A minibinder for a Flavobacteriaceae response regulator receiver domain

The surface this binder covers is one face of a helix and a neighboring loop on a response regulator receiver domain-containing protein from Flavobacteriaceae. All structures and effects described here come from a structural model and, however plausible, remain unverified predictions.

Target: MTPIILVDDQPIANFITKKLLEIEGYKDNVKDYTDALIALELAKSESEAIIFLDLNMPVMSGWDFLEEMKKLGLSHKTIILSSSTSKLDIEKAKQYPCVVEYIVKPLNKIKLSKISPYLKTG

Starting binder, 70 residues: SLFRREKRRLARKVASGEMTPQQALQEAYEAAKSKVNGAEFLRLLMLIHSYSIRGERAKFAALAESDDDQ

A model of the two together, with the target as the first chain:
């Protein structure tokens, strides 16, 4: 199973995403982190992963996380999960080839079904 | 139902100013963590979370009086 890595400084957001994934059958190998630096270390050690990435995080923003992935040559498929509806943020996300989708919070079953093709690879 | 009762209770407290949206969110979260049957409390948590993201206290009054419109 390809690991799913949840990166959000808000534990409640990670909890909701994890539970939605479990309900949809993706409960094996889901790891959640509130510390983006720790999540990045896991991403470095995985040959393949799917990342759910919040943008607005202290210390290391989601943008900083994406820049570090680019520097390290990591191409893990990344889903941005953010409360921002900003056109600038949505357009900026397109500059990162690893970002396969931009989802506006709150996550729900309908929004999760939109990205299910990416979750079934492995 | 437990979902409907807790939804109404928390939403009314937020609408009246007795709780902040963040306080209601935290209470729903603790309930969702601590219950064997997490589906009802997860549903409640997700609903409170969606309204707290919007940051609009007045909308909690409508949530409190709604009939199962999750």
């Amino acid at each position: 199973m390809t690991p799913i890595i949840l990166v959000d400084d808000q534990p409640i957001a990670n909890f909701i995403t994890k539970k939605l994934l479990e309900i949809e059958g993706y409960k094996d190998n889901v790891k959640d982190y509130t510390d983006a630096l720790i999540a990045l270390e896991l991403a470095k050690s995985e040959s393949e992963a799917i990342i759910f990435l919040d943008l607005n995080m202290p210390v290391m923003s989601g943008w900083d996380f994406l820049e570090e992935m680019k520097k390290l040559g990591l191409s893990h498929k990344t889903i941005i999960l953010s409360s921002s509806t900003s056109k600038l943020d949505i357009e900026k996300a397109k500059q990162y080839p690893c970002v396969v989708e931009y989802i506006v919070k709150p996550l729900n079953k309908i929004k999760l079904s939109k990205i299910s093709p990416y979750l079934k690879t492995g | 139902s437990l979902f409907r009762r807790e939804k109404r209770r928390l939403a009314r407290k937020v609408a009246s100013g007795e709780m902040t949206p963040q306080q209601a969110l935290q209470e729903a979260y603790e309930a969702a963590k601590s219950k064997v049957n997490g589906a009802e409390f997860l549903r409640l948590l997700m609903l409170i979370h969606s309204y707290s993201i919007r940051g609009e206290r007045a909308k909690f009054a409508a949530l409190a009086e709604s009939d199962d419109d999750q």

The target helix presents Ile12, Phe15, Ile16, Lys19 and Leu20, and the loop runs from Lys105 to Asn108. The binder meets them with its second and third helices. Each variant is made from the current lead, initially the starting binder, and compared with it.

Binder Ser50, on the third helix, rests against target Pro106. What does p.Ser50Val do?

Result: The variant ranks far lower and has no reliable placement on the target. Losing a hydroxyl may matter, but there are no trustworthy contacts to explain the drop.

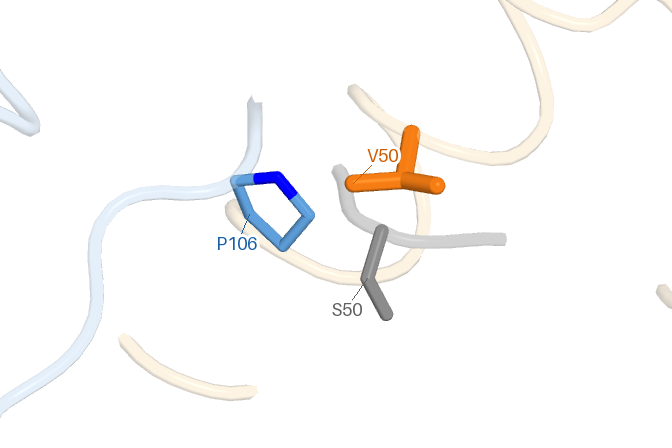
The p.Ser50Val site, with the old side chain gray, the new one orange and target Pro106 blue. Each close-up shows one of several predicted models, with close polar atoms joined by dashes; the text counts only contacts that most of the models share.

On the same binder helix, Met46 touches target Ile16 and Leu20, and His49 touches Ile16. How does p.Met46Gln/p.His49Phe fare?

Result: It ranks higher and becomes the current lead. Gln46 contacts target Ile16 and Asn108 and hydrogen-bonds to the Leu107 backbone, while Phe49 spans Ile12, Ile16, Lys105 and Pro106. A nonpolar ring plausibly suits this greasy patch, though the pair does not isolate either mutation.

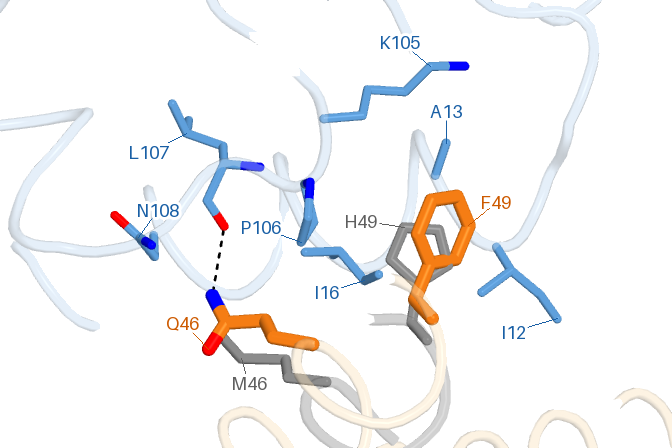
Mutations p.Met46Gln/p.His49Phe with target Ile12, Ala13, Ile16 and Lys105 through Asn108.

Binder Tyr29, on the second helix, covers target Ile12 and Phe15, while Leu42, on the third, now meets Ile16, Lys19 and Leu20. What follows from p.Tyr29Gln/p.Leu42Tyr?

Result: The calculation strongly disfavors it. Gln29 keeps both partners, and Tyr42 reaches target Ile23 and hydrogen-bonds to the Ile16 and Leu20 backbones. Those bonds may not repay the cost of placing polar groups against a nonpolar surface.

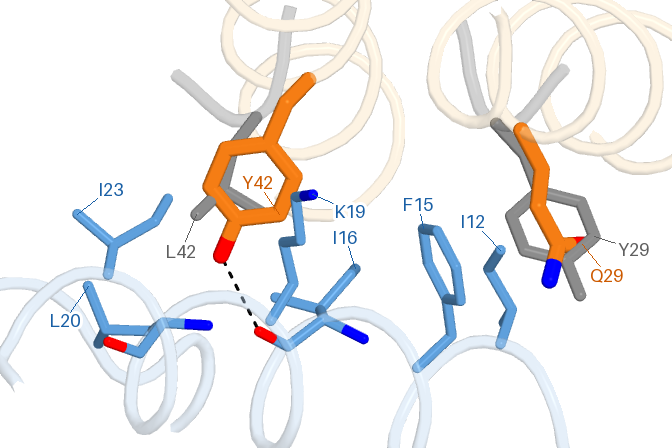
Mutations p.Tyr29Gln/p.Leu42Tyr with target Ile12, Phe15, Ile16, Lys19, Leu20 and Ile23.

Neither Pro21 in the binder's second helix nor Phe41 in its third has lasting contact with the target. Where does p.Pro21Leu/p.Phe41Asn land?

Result: It outperforms the current lead in silico and replaces it. Both new residues stay off the target, but binder Phe49 trades target Pro106 for Gln10, Ile53 touches Lys105, and Arg54 hydrogen-bonds to the Lys105 backbone. The benefit is presumably indirect, perhaps through how the helices settle.

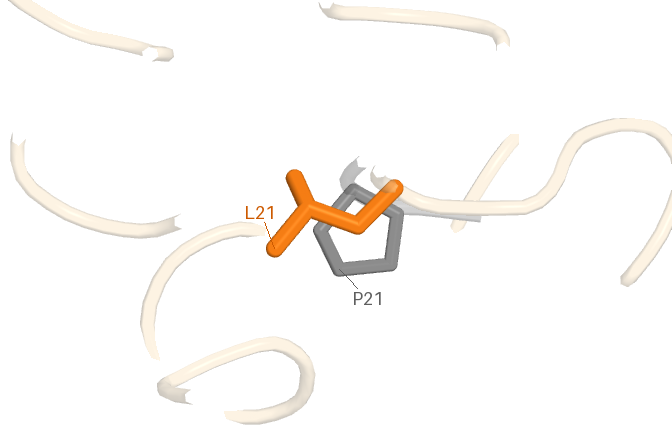
The p.Pro21Leu site, with no target residue near enough to draw.

Binder Leu45, on the third helix, sits against target Ile12, Phe15 and Ile16, and Gln46 engages Ile16, Leu107 and Asn108. What about p.Leu45Ala/p.Gln46Ile?

Result: This pair ranks lower. Ala45 makes no stable contact, and Ile46 touches target Ile16 and Pro106 without the hydrogen bond. Alanine probably leaves a gap, although either mutation could contribute.

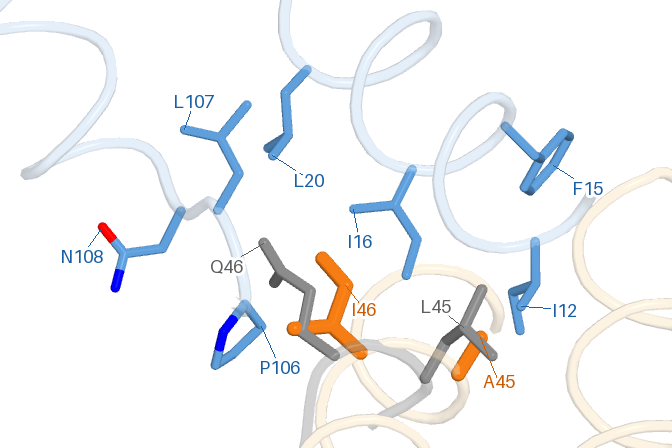
Mutations p.Leu45Ala/p.Gln46Ile with target Ile12, Phe15, Ile16, Leu20 and Pro106 through Asn108.

Binder Gln46 touches target Ile16 and Asn108 and hydrogen-bonds to the Leu107 backbone. What happens when p.Gln46Met restores the starting residue?

Result: The calculation favors it, making it the current lead. Met46 gives up the hydrogen bond, keeps Ile16 and Asn108, and adds target Leu20. Flexible nonpolar packing seems worth more here than that bond, which suggests that Phe49 drove the earlier paired gain.

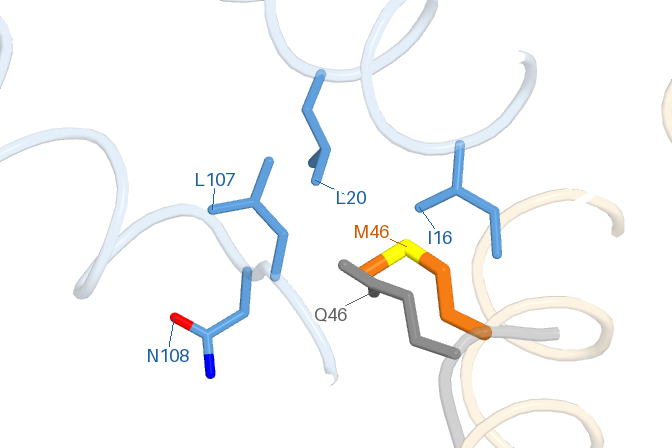
Mutation p.Gln46Met with target Ile16, Leu20, Leu107 and Asn108.

Binder Leu25, on the second helix, leans on target Ile12. How does the complex respond to p.Leu25Phe?

Result: The mutation is predicted to destabilize it severely, and no dependable binding arrangement emerges. The rigid ring may be too bulky for leucine's space.

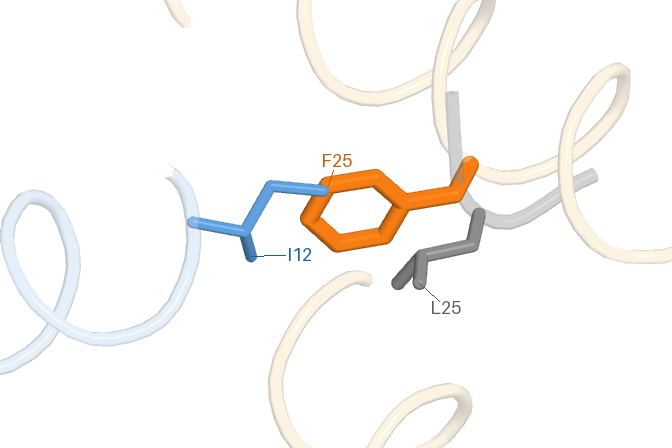
Mutation p.Leu25Phe overlaid on the earlier design's pose, beside target Ile12.

Binder Tyr29 lies across target Ile12 and Phe15. What is the effect of p.Tyr29Val?

Result: It underperforms badly in silico. Val29 retains only Ile12, while binder Leu45 loses Ile12 and Ile53 loses Pro106. Valine is probably too short to cover Phe15 and support the surrounding packing.

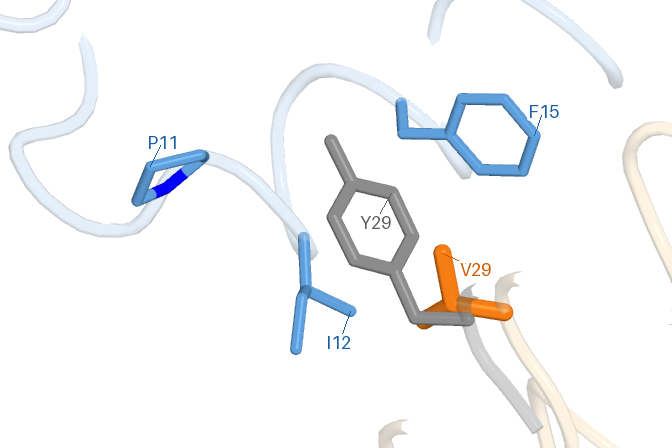
Mutation p.Tyr29Val with target Pro11, Ile12 and Phe15.

In the current lead, Leu42 touches target Lys19, and Leu45 touches Ile12, Phe15 and Ile16. How does p.Leu42Tyr/p.Leu45Val compare?

Result: It ranks far lower. Tyr42 contacts target Ile16, Lys19 and Ile23 and hydrogen-bonds to the Ile16 backbone, but Val45 holds only Ile16, and binder Lys33 and Met46 lose contacts too. Gains at the edge apparently cannot offset a looser center.

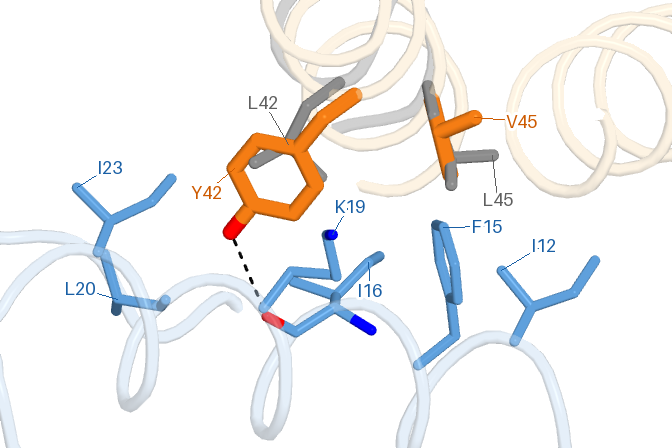
Mutations p.Leu42Tyr/p.Leu45Val with target Ile12, Phe15, Ile16, Lys19, Leu20 and Ile23.

Back at binder Ser50, which touches target Pro106, what does p.Ser50Thr bring?

Result: The ranking is essentially unchanged, and serine stays. Thr50 still touches Pro106. Threonine resembles valine in shape but keeps a hydroxyl, so polarity may matter here, although valine was tried in a different background.

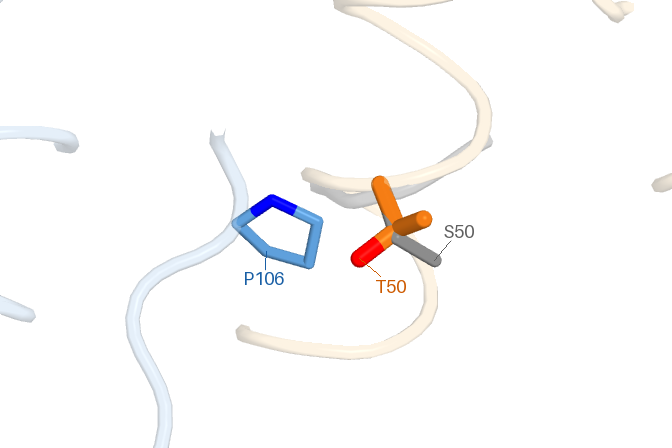
Mutation p.Ser50Thr beside target Pro106.

Binder Leu25 and Leu45 share target Ile12, and Leu45 also meets Phe15 and Ile16. What comes of p.Leu25Gln/p.Leu45Phe?

Result: The pair is heavily disfavored by the calculation, and the binder's position becomes uncertain. Added polarity at 25, crowding at 45, or both could be responsible.

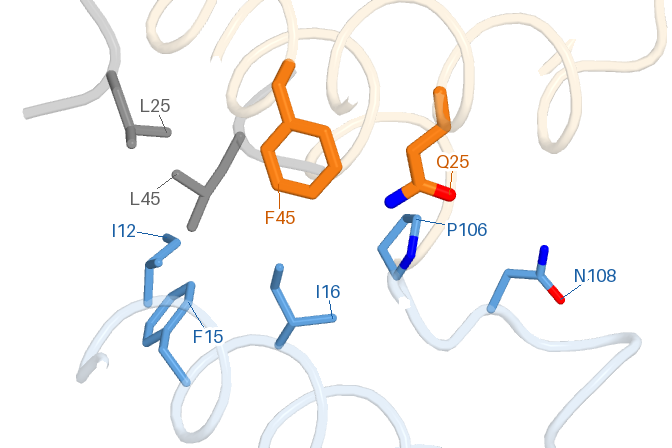
Mutations p.Leu25Gln/p.Leu45Phe with target Ile12, Phe15, Ile16, Pro106 and Asn108.

Suppose binder Ser50, next to target Pro106, becomes a large aromatic residue. Where does p.Ser50Trp rank?

Result: It ranks lower. Trp50 still contacts only Pro106, so it seems to give up the hydroxyl without finding a new partner for its ring.

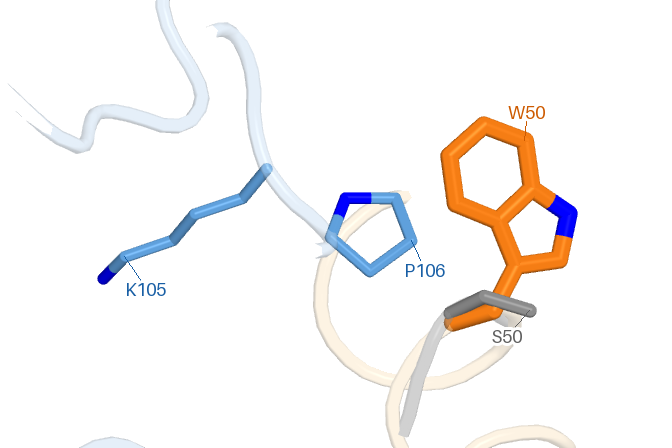
Mutation p.Ser50Trp with target Lys105 and Pro106.

Binder Tyr29 and Leu45 both cover target Ile12 and Phe15, with Leu45 extending to Ile16. What does p.Tyr29Phe/p.Leu45Ser do?

Result: A large destabilization of the complex is predicted. Phe29 keeps both partners and adds target Pro11, whereas Ser45 only grazes Ile16. A small polar residue in the hydrophobic center is the likelier cause, though it is not tested alone.

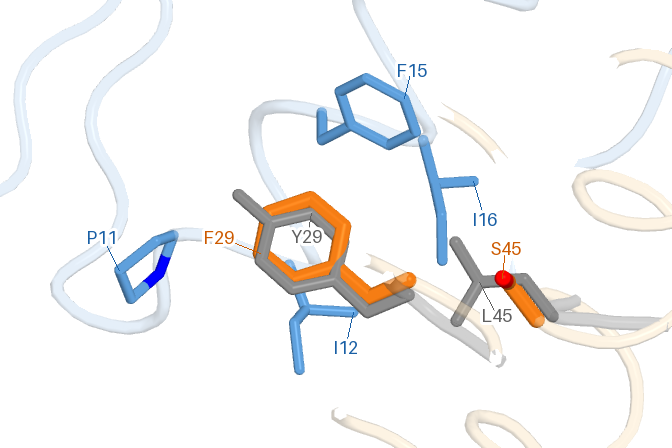
Mutations p.Tyr29Phe/p.Leu45Ser with target Pro11, Ile12, Phe15 and Ile16.

With binder Tyr29 on target Ile12 and Phe15, and Met46 on Ile16, Leu20 and Asn108, how does p.Tyr29Met/p.Met46Phe perform?

Result: In silico it underperforms by a wide margin. Met29 keeps both partners, and Phe46 loses only Asn108. The contacts alone do not explain so large a drop.

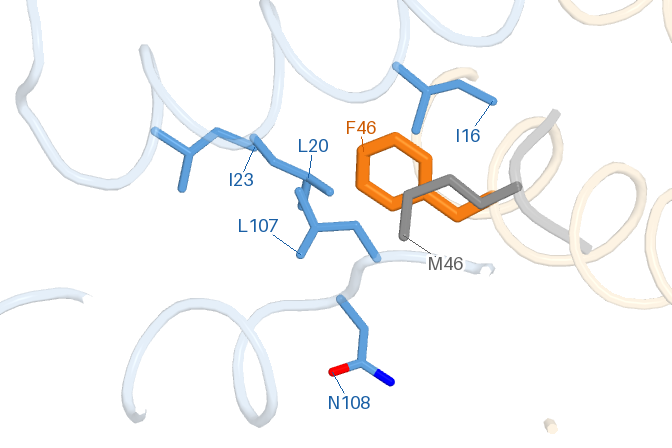
Mutation p.Met46Phe with target Ile16, Leu20, Ile23, Leu107 and Asn108.

Binder Leu25 and Tyr29 both meet target Ile12, and Tyr29 also meets Phe15. What should we expect of p.Leu25Val/p.Tyr29Gln?

Result: This variant ranks far below the current lead. Both new residues keep their partners, though binder Ile53 loses target Pro106. Smaller side chains may touch the same residues while burying them less completely.

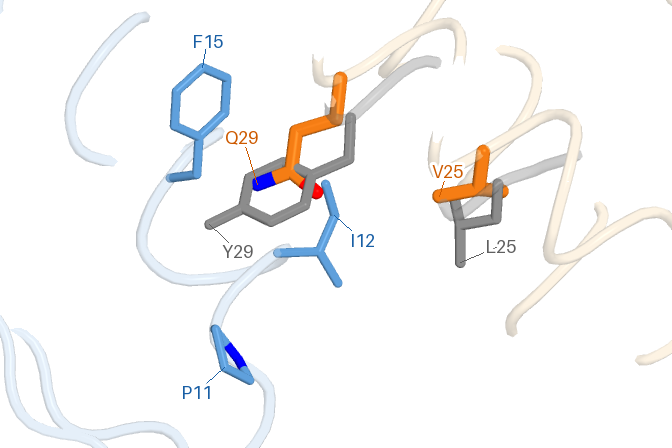
Mutations p.Leu25Val/p.Tyr29Gln with target Pro11, Ile12 and Phe15.

Binder Lys33, on the second helix, lies against target Phe15, and Ser50 against Pro106. How is p.Lys33His/p.Ser50Leu received?

Result: The calculation disfavors it sharply and yields no convincing docked arrangement. This fits the other losses of the hydroxyl at 50, but histidine may share the blame.

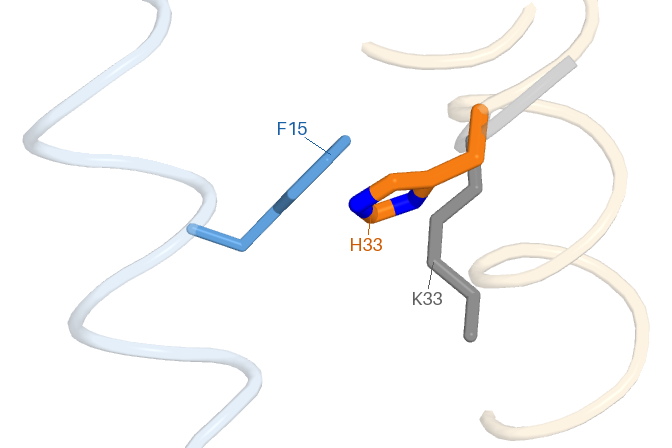
Mutation p.Lys33His overlaid on the earlier design's pose, beside target Phe15.

Binder Ser1 and Ser34 sit in loops, with no persistent target contact. What does adding negative charge through p.Ser1Asp/p.Ser34Glu do?

Result: The variant ranks about level and is not kept. Neither new residue engages the target, which probably accounts for the indifference.

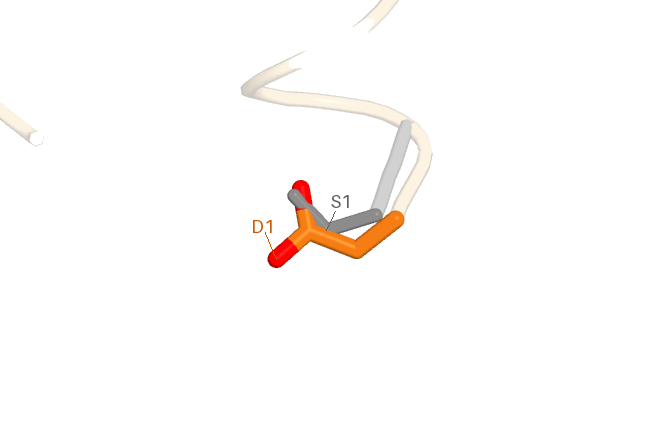
The p.Ser1Asp site, with no target residue near enough to draw.

Binder Lys33 touches the ring of target Phe15. What if p.Lys33Phe puts another ring there?

Result: It ranks lower. Phe33 contacts Phe15 and gains no other partner. Lysine may suit this edge better because its carbon chain can pack while its charged tip stays in water.

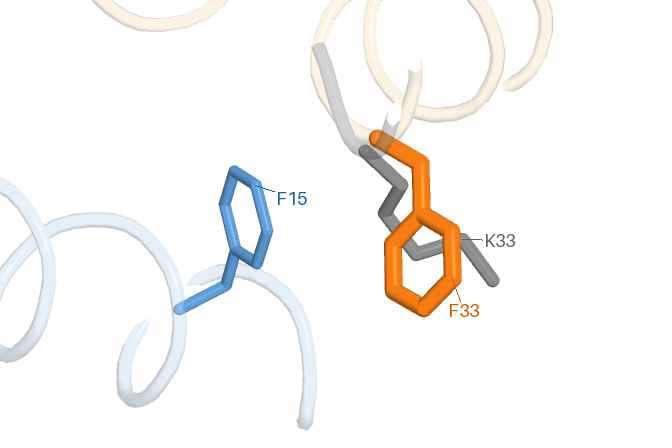
Mutation p.Lys33Phe beside target Phe15.

The best design overall is the lead established by restoring methionine: SLFRREKRRLARKVASGEMTLQQALQEAYEAAKSKVNGAENLRLLMLIFSYSIRGERAKFAALAESDDDQ

It differs from the start by p.Pro21Leu/p.Phe41Asn/p.His49Phe, ranks far higher, and has a confidently predicted interface.

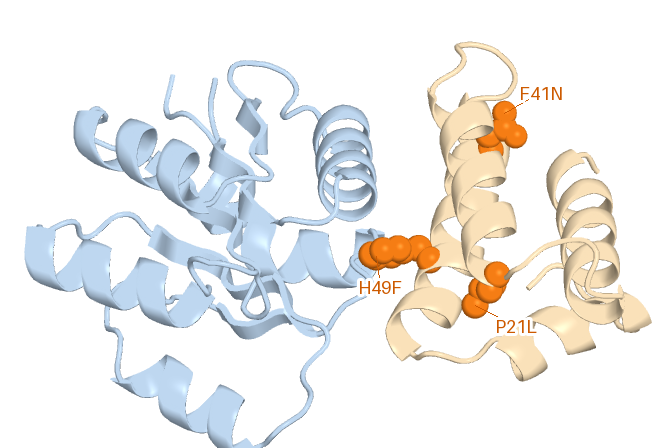
The whole final complex, with the target pale blue, the binder pale orange and side chains that differ from the start as orange spheres.

What, then, does this target want from a binder? The predictions favor closely fitted nonpolar cover over target Ile12, Phe15 and Ile16. Binder Leu45 lies at the center, supported by Leu25 on Ile12, an aromatic Tyr29 across Ile12 and Phe15, and Ala32 and Lys33 on Phe15. Binder Phe49 ends up against target Ile12, Ala13 and Ile16, flexible Met46 reaches Ile16, Leu20 and Asn108, and Leu42 meets Lys19. At the target loop, the predictions favor a small hydroxyl-bearing serine or threonine at binder position 50, with Ile53 resting on Lys105 and Pro106. Away from the interface, they favor binder Leu21 and Asn41 as a pair.

They disfavor phenylalanine at binder position 25 or 33, valine at 29, glutamine in place of methionine at 46, and hydrophobic replacements at 50. Every variant that replaces Leu45 or puts tyrosine at 42 also ranks lower, though always with a second mutation present. On this surface, the predictions favor preserving snug hydrophobic packing over trading it for extra hydrogen bonds.